Interviewer: The target is the thioredoxin-like protein YusE from Sporolactobacillaceae, or possibly one domain of it: MKDLSVEAYETMSEDGVVGLFFKTPFCGTCQLAEQLLNLTFQALDGKGTPTYMCRAGEWEEYLSEWRIESVPCLIFVKDGQVLEKLYAFESVTKLYQLYQHYQ

The starting design is a 93-residue minibinder: NLLAKEIKEAKPIILTLVEYLTKNLPEKVKKKLLKKATKAVDKAADKGNLKVLEKAADGMDKVVVDQFGADPKSIEKALEKAIDKFVDDVENN

Where do they meet?

Designer: Mostly on target helices, around Leu32, Gln35, Leu39, Ala43, Val92, Thr93 and Tyr96, and at a loop carrying Glu90 and Ser91. The binder presents helices 1 and 3 and a loop. All structures and binding outcomes here are predictions, with no experimental measurement behind them.

Interviewer: Each candidate is compared with the parent, the best binder so far. What does glutamine in place of Tyr20 do?

Designer: It ranks far worse, with no reliable pose. In helix 1, the tyrosine lies against the target's Gln35 and Leu39. Glutamine probably cannot replace that broad aromatic surface.

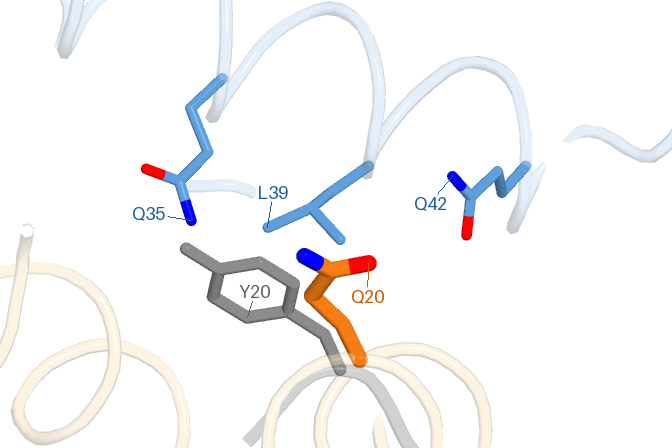
Glutamine in place of Tyr20 near target Gln35, Leu39 and Gln42, with the old side chain gray, the new one orange and target residues blue. Only one of the repeated predictions is pictured each time, with dashes for its possible hydrogen bonds; a bond that most other predictions lack is treated as absent in the text.

Interviewer: What about methionine in place of Ile13, tryptophan in place of Thr16, phenylalanine in place of Asp61 and valine in place of Phe68?

Designer: The set is predicted to be strongly deleterious, and its placement is uncertain. In the parent, Ile13 meets the target's Tyr96, Thr16 its Leu39 and Ala43, and Phe68 its Gln31, Leu32 and Gln35. Asp61, in helix 3, hydrogen-bonds to target Thr93 and the backbone of Val92 and Thr93, which phenylalanine's ring cannot do. No single substitution can be blamed.

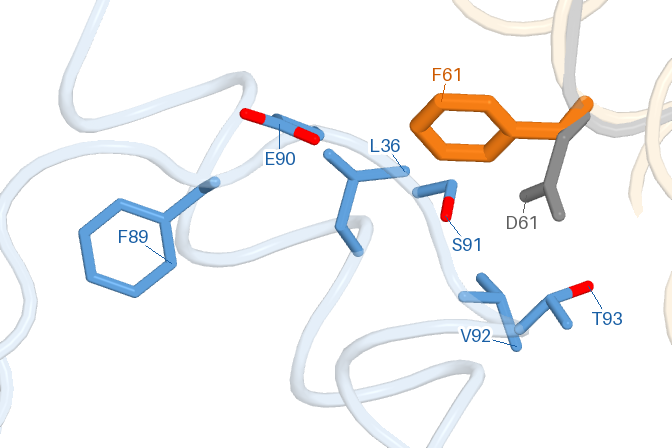
Phenylalanine in place of Asp61, overlaid on the parent's pose near target Ser91, Val92 and Thr93.

Interviewer: And valine in place of Glu9, phenylalanine in place of Tyr20, valine in place of Ala57 and lysine in place of Phe68?

Designer: That candidate ranks far worse and lacks a dependable pose. Valine cannot make Glu9's hydrogen bond to target Gln100, position 20 loses its hydroxyl, and position 68 brings a charge toward target Leu32. Ala57 only grazed target Thr93. Their effects can't be separated.

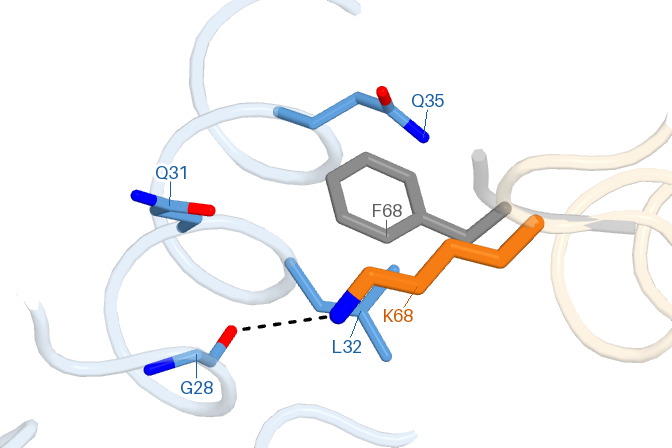
Lysine in place of Phe68, with target Gln31, Leu32 and Gln35.

Interviewer: Valine in place of Ile13, alone?

Designer: It is computed to be unfavorable, with the docking left unclear. Ile13, in helix 1, rests on the target's Tyr96. Valine is one carbon shorter and may not reach the ring as well.

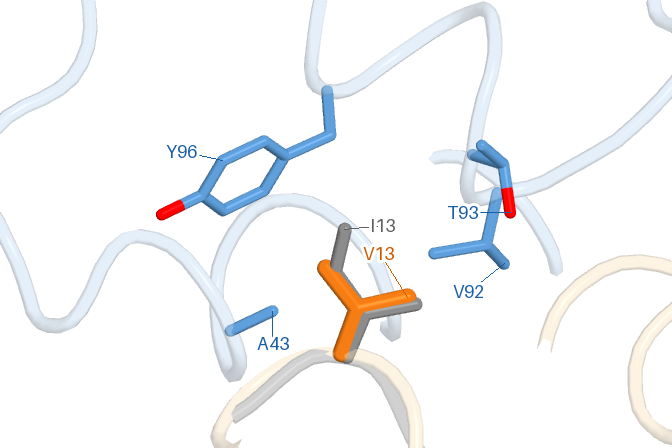
Valine in place of Ile13, with target Val92, Thr93 and Tyr96.

Interviewer: Next come arginine in place of Lys5, lysine in place of Asp61, methionine in place of Val65 and leucine in place of Phe68.

Designer: Together they rank far worse, and no pose is trustworthy. Lys5 and Val65 only brushed the target. Reversing the charge at 61 and removing the ring at 68 are plausible causes, though neither is isolated.

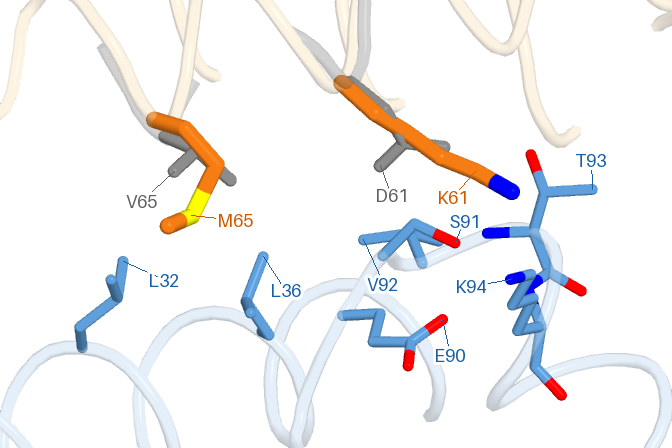
Lysine in place of Asp61 and methionine in place of Val65, overlaid on the parent's pose near target Leu36, Ser91 and Thr93.

Interviewer: How does glutamate in place of Leu17 fare?

Designer: It ranks far better and becomes the parent. Both side chains pack from helix 1 against the target's Val92, while the binder's Asp61 stops packing there. The contacts don't explain the gain. Glutamate's methylenes may supply enough packing while its charged tip faces water.

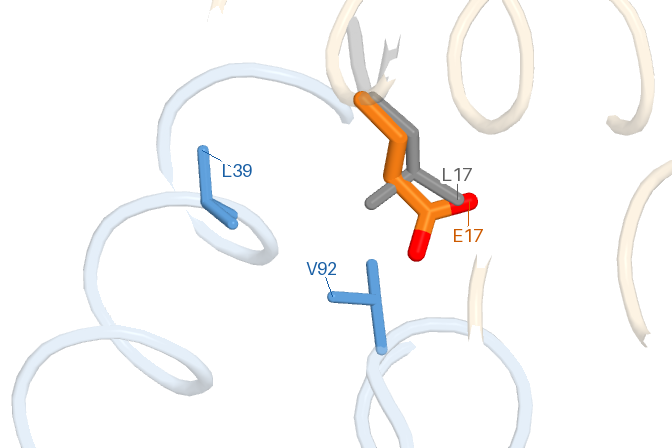
Glutamate in place of Leu17, with target Leu39 and Val92.

Interviewer: Now alanine in place of Phe68?

Designer: This is predicted to be strongly deleterious, with no convincing pose. The ring reaches from the binder's loop across target Gln31, Leu32 and Gln35, and a methyl group presumably leaves that patch uncovered.

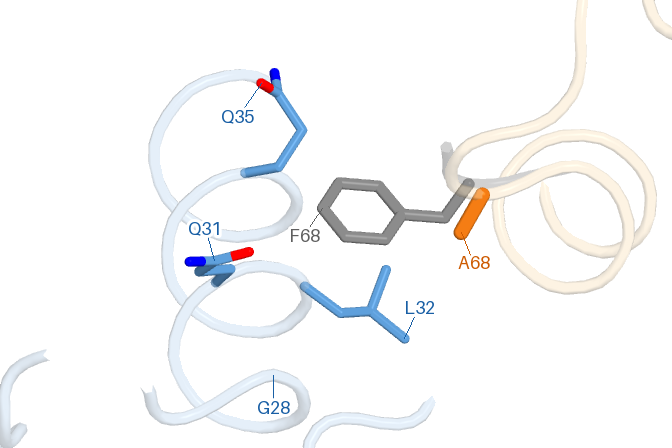
Alanine in place of Phe68, overlaid on the parent's pose near target Gln31, Leu32 and Gln35.

Interviewer: Isoleucine in place of Asp61?

Designer: It ranks far worse, and the binder's position is unresolved. Aspartate packs on the target's Ser91 and hydrogen-bonds around Val92 and Thr93. A hydrocarbon side chain would leave those polar groups without their partner.

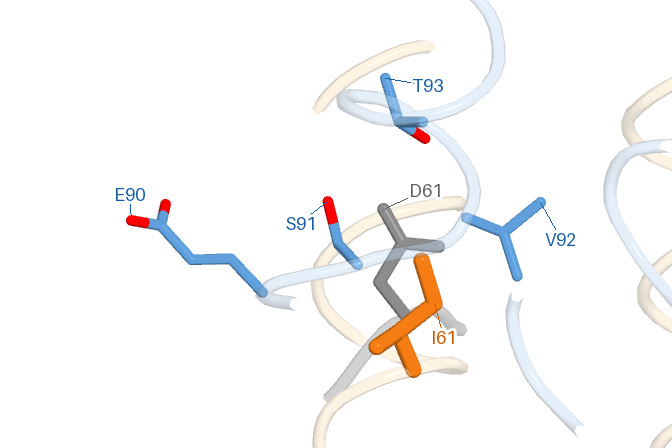
Isoleucine in place of Asp61, overlaid on the parent's pose near target Ser91, Val92 and Thr93.

Interviewer: And glutamate in place of Asp61?

Designer: That is computed to be highly unfavorable too, again without a settled pose. The charge is preserved, so geometry seems to matter: an extra methylene could carry the carboxylate past the target's backbone.

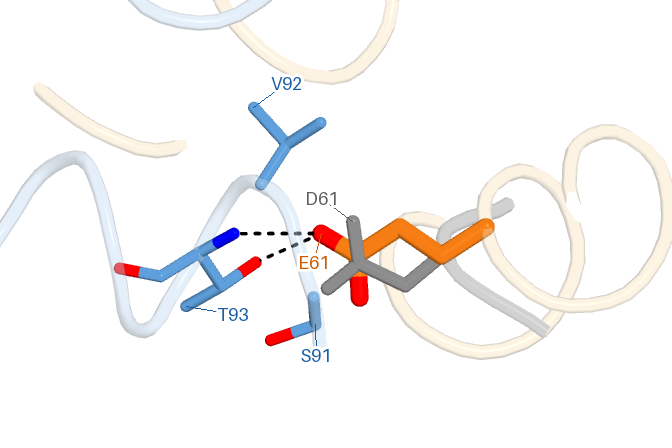
Glutamate in place of Asp61, with target Ser91, Val92 and Thr93.

Interviewer: What of leucine in place of Thr16, proline in place of Tyr20, isoleucine in place of Val64 and leucine in place of Phe68?

Designer: The combination ranks far worse and gives no credible pose. It removes the rings that covered target Leu39 and Leu32, and proline may distort helix 1. Thr16 sat on target Ala43, and Val64 lightly touched target Leu36 and Leu39, but individual effects are unknown.

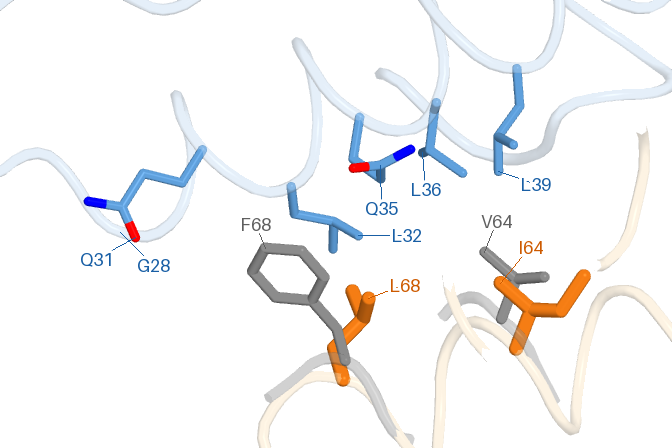
Leucine in place of Phe68 and isoleucine in place of Val64, overlaid on the parent's pose near target Leu32, Leu36 and Leu39.

Interviewer: Lysine in place of Pro12?

Designer: It is predicted to be beneficial and is carried forward. Proline only skimmed the target's Ala43 and Tyr96, whereas lysine packs on Ala43. The binder's Val64 also settles onto target Leu39. Longer reach may help, as may a more regular helix 1 without proline.

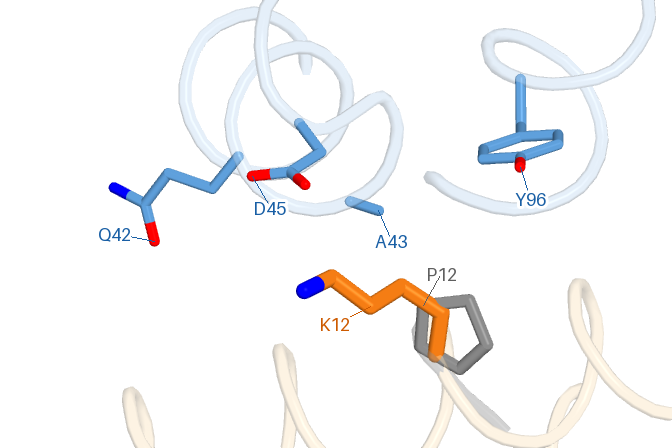
Lysine in place of Pro12, with target Gln42, Ala43, Asp45 and Tyr96.

Interviewer: How about asparagine in place of Asp61?

Designer: It ranks far worse. In this parent, aspartate hydrogen-bonds to target Thr93 and its backbone. Asparagine bonds instead to the backbone of target Glu90 and Val92, still packing on Ser91, and the binder's Ile13 picks up target Val92. Losing the charge or the Thr93 bonds may be costly in this setting.

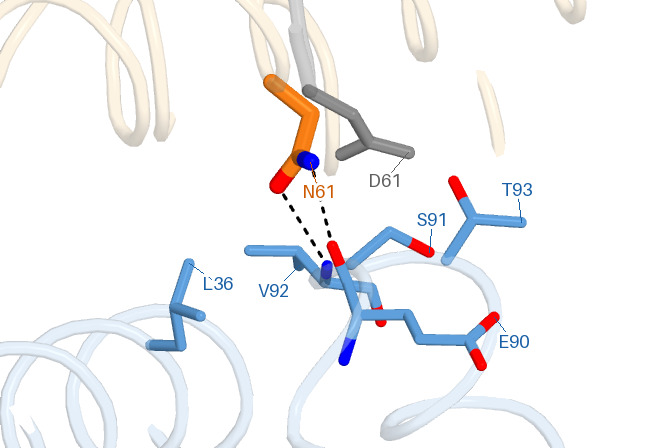
Asparagine in place of Asp61, with target Glu90, Ser91, Val92 and Thr93.

Interviewer: Tryptophan in place of Val65?

Designer: The candidate is computed to be very unfavorable, with an uncertain pose. Val65, in helix 3, now packs against the target's Leu36, where there is probably too little room for an indole.

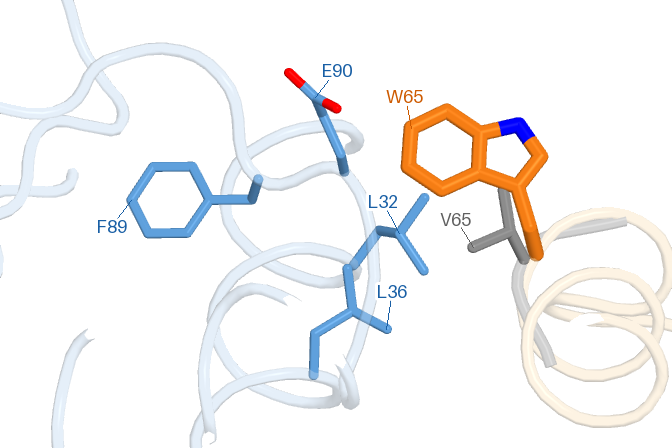
Tryptophan in place of Val65, with target Leu32, Leu36, Phe89 and Glu90.

Interviewer: Glycine in place of Glu17?

Designer: That ranks far worse, with no firm placement. Glycine has no side chain to lay against target Val92, and it may also loosen helix 1.

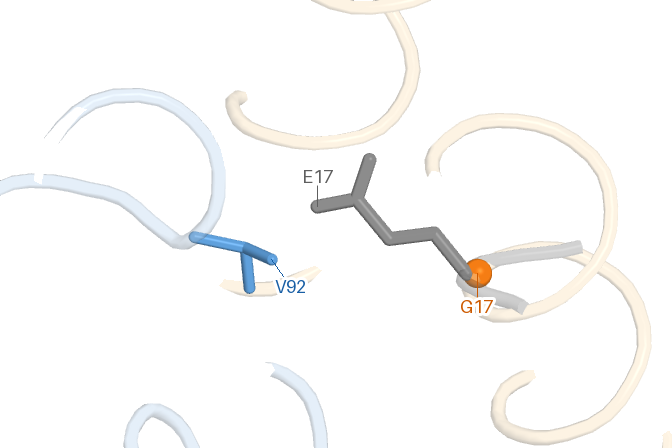
Glycine in place of Glu17, with target Val92.

Interviewer: Take valine in place of Thr16, arginine in place of Lys36, alanine in place of Val41 and asparagine in place of Asp61.

Designer: This candidate ranks better and becomes the parent. Thr16 packed only on target Ala43, while valine also reaches Leu39 and Gln42, plausibly because a methyl suits that largely nonpolar patch better than a hydroxyl. Binder positions 36 and 41, in helix 2, make no lasting target contact before or after. Asn61 bonds as it did alone, and Ile13 again gains target Val92. Since asparagine alone ranked far worse, its companions apparently change the balance, but none can be credited individually.

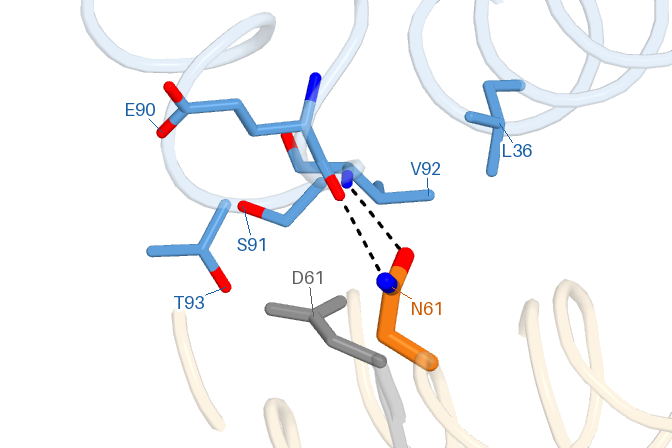
Asparagine in place of Asp61, with target Leu36, Glu90, Ser91, Val92 and Thr93.

Interviewer: And threonine in place of Glu9?

Designer: It is predicted to be neutral, so the parent stays. Threonine, in helix 1, keeps the packing on target Tyr96 but loses the hydrogen bond to Gln100, while the binder's Ile13 gains target Thr93. That bond appears dispensable, or its loss is offset.

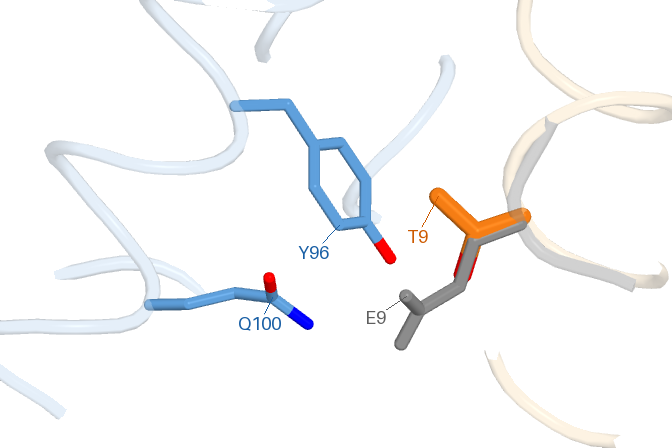
Threonine in place of Glu9, with target Tyr96 and Gln100.

Interviewer: Which design is best overall?

Designer: The one that carries forward Lys12, Val16, Glu17, Arg36, Ala41 and Asn61. It ranks far better than the start, with a confidently predicted interface. Its sequence is: NLLAKEIKEAKKIILVEVEYLTKNLPEKVKKKLLKRATKAADKAADKGNLKVLEKAADGMNKVVVDQFGADPKSIEKALEKAIDKFVDDVENN

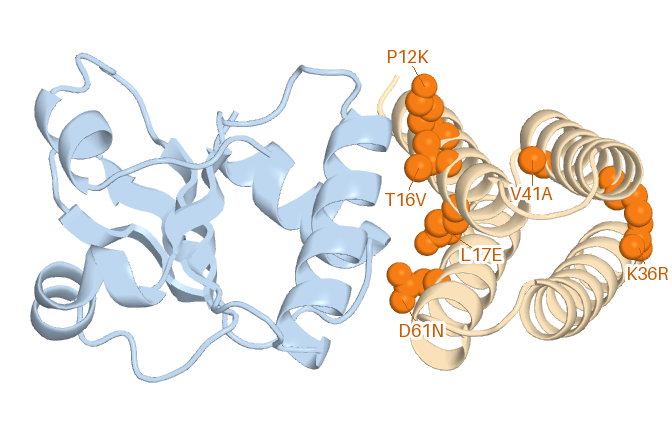
The final complex, with the target pale blue, the binder pale orange and side chains that differ from the start as orange spheres.

Interviewer: So what does this target want from a binder?

Designer: The predictions favor aromatic cover, with Tyr20 over target Gln35 and Leu39, and Phe68 over target Gln31, Leu32 and Gln35. Along helix 1, they favor isoleucine at 13 against target Val92 and Tyr96, glutamate at 17 against Val92, and lysine at 12 against Ala43. Valine at 16 fits beside that lysine, though its support comes only from a combination. Position 9 accepts glutamate or threonine.

In helix 3, Val64 packs on target Leu39, and position 61 needs a short hydrogen-bonding side chain for the target backbone from Glu90 to Thr93. Aspartate serves there, and asparagine is favored only with its accompanying substitutions. The predictions argue against longer or nonpolar residues at 61, tryptophan at 65, glycine at 17, valine at 13, and giving up the ring at 20 or 68.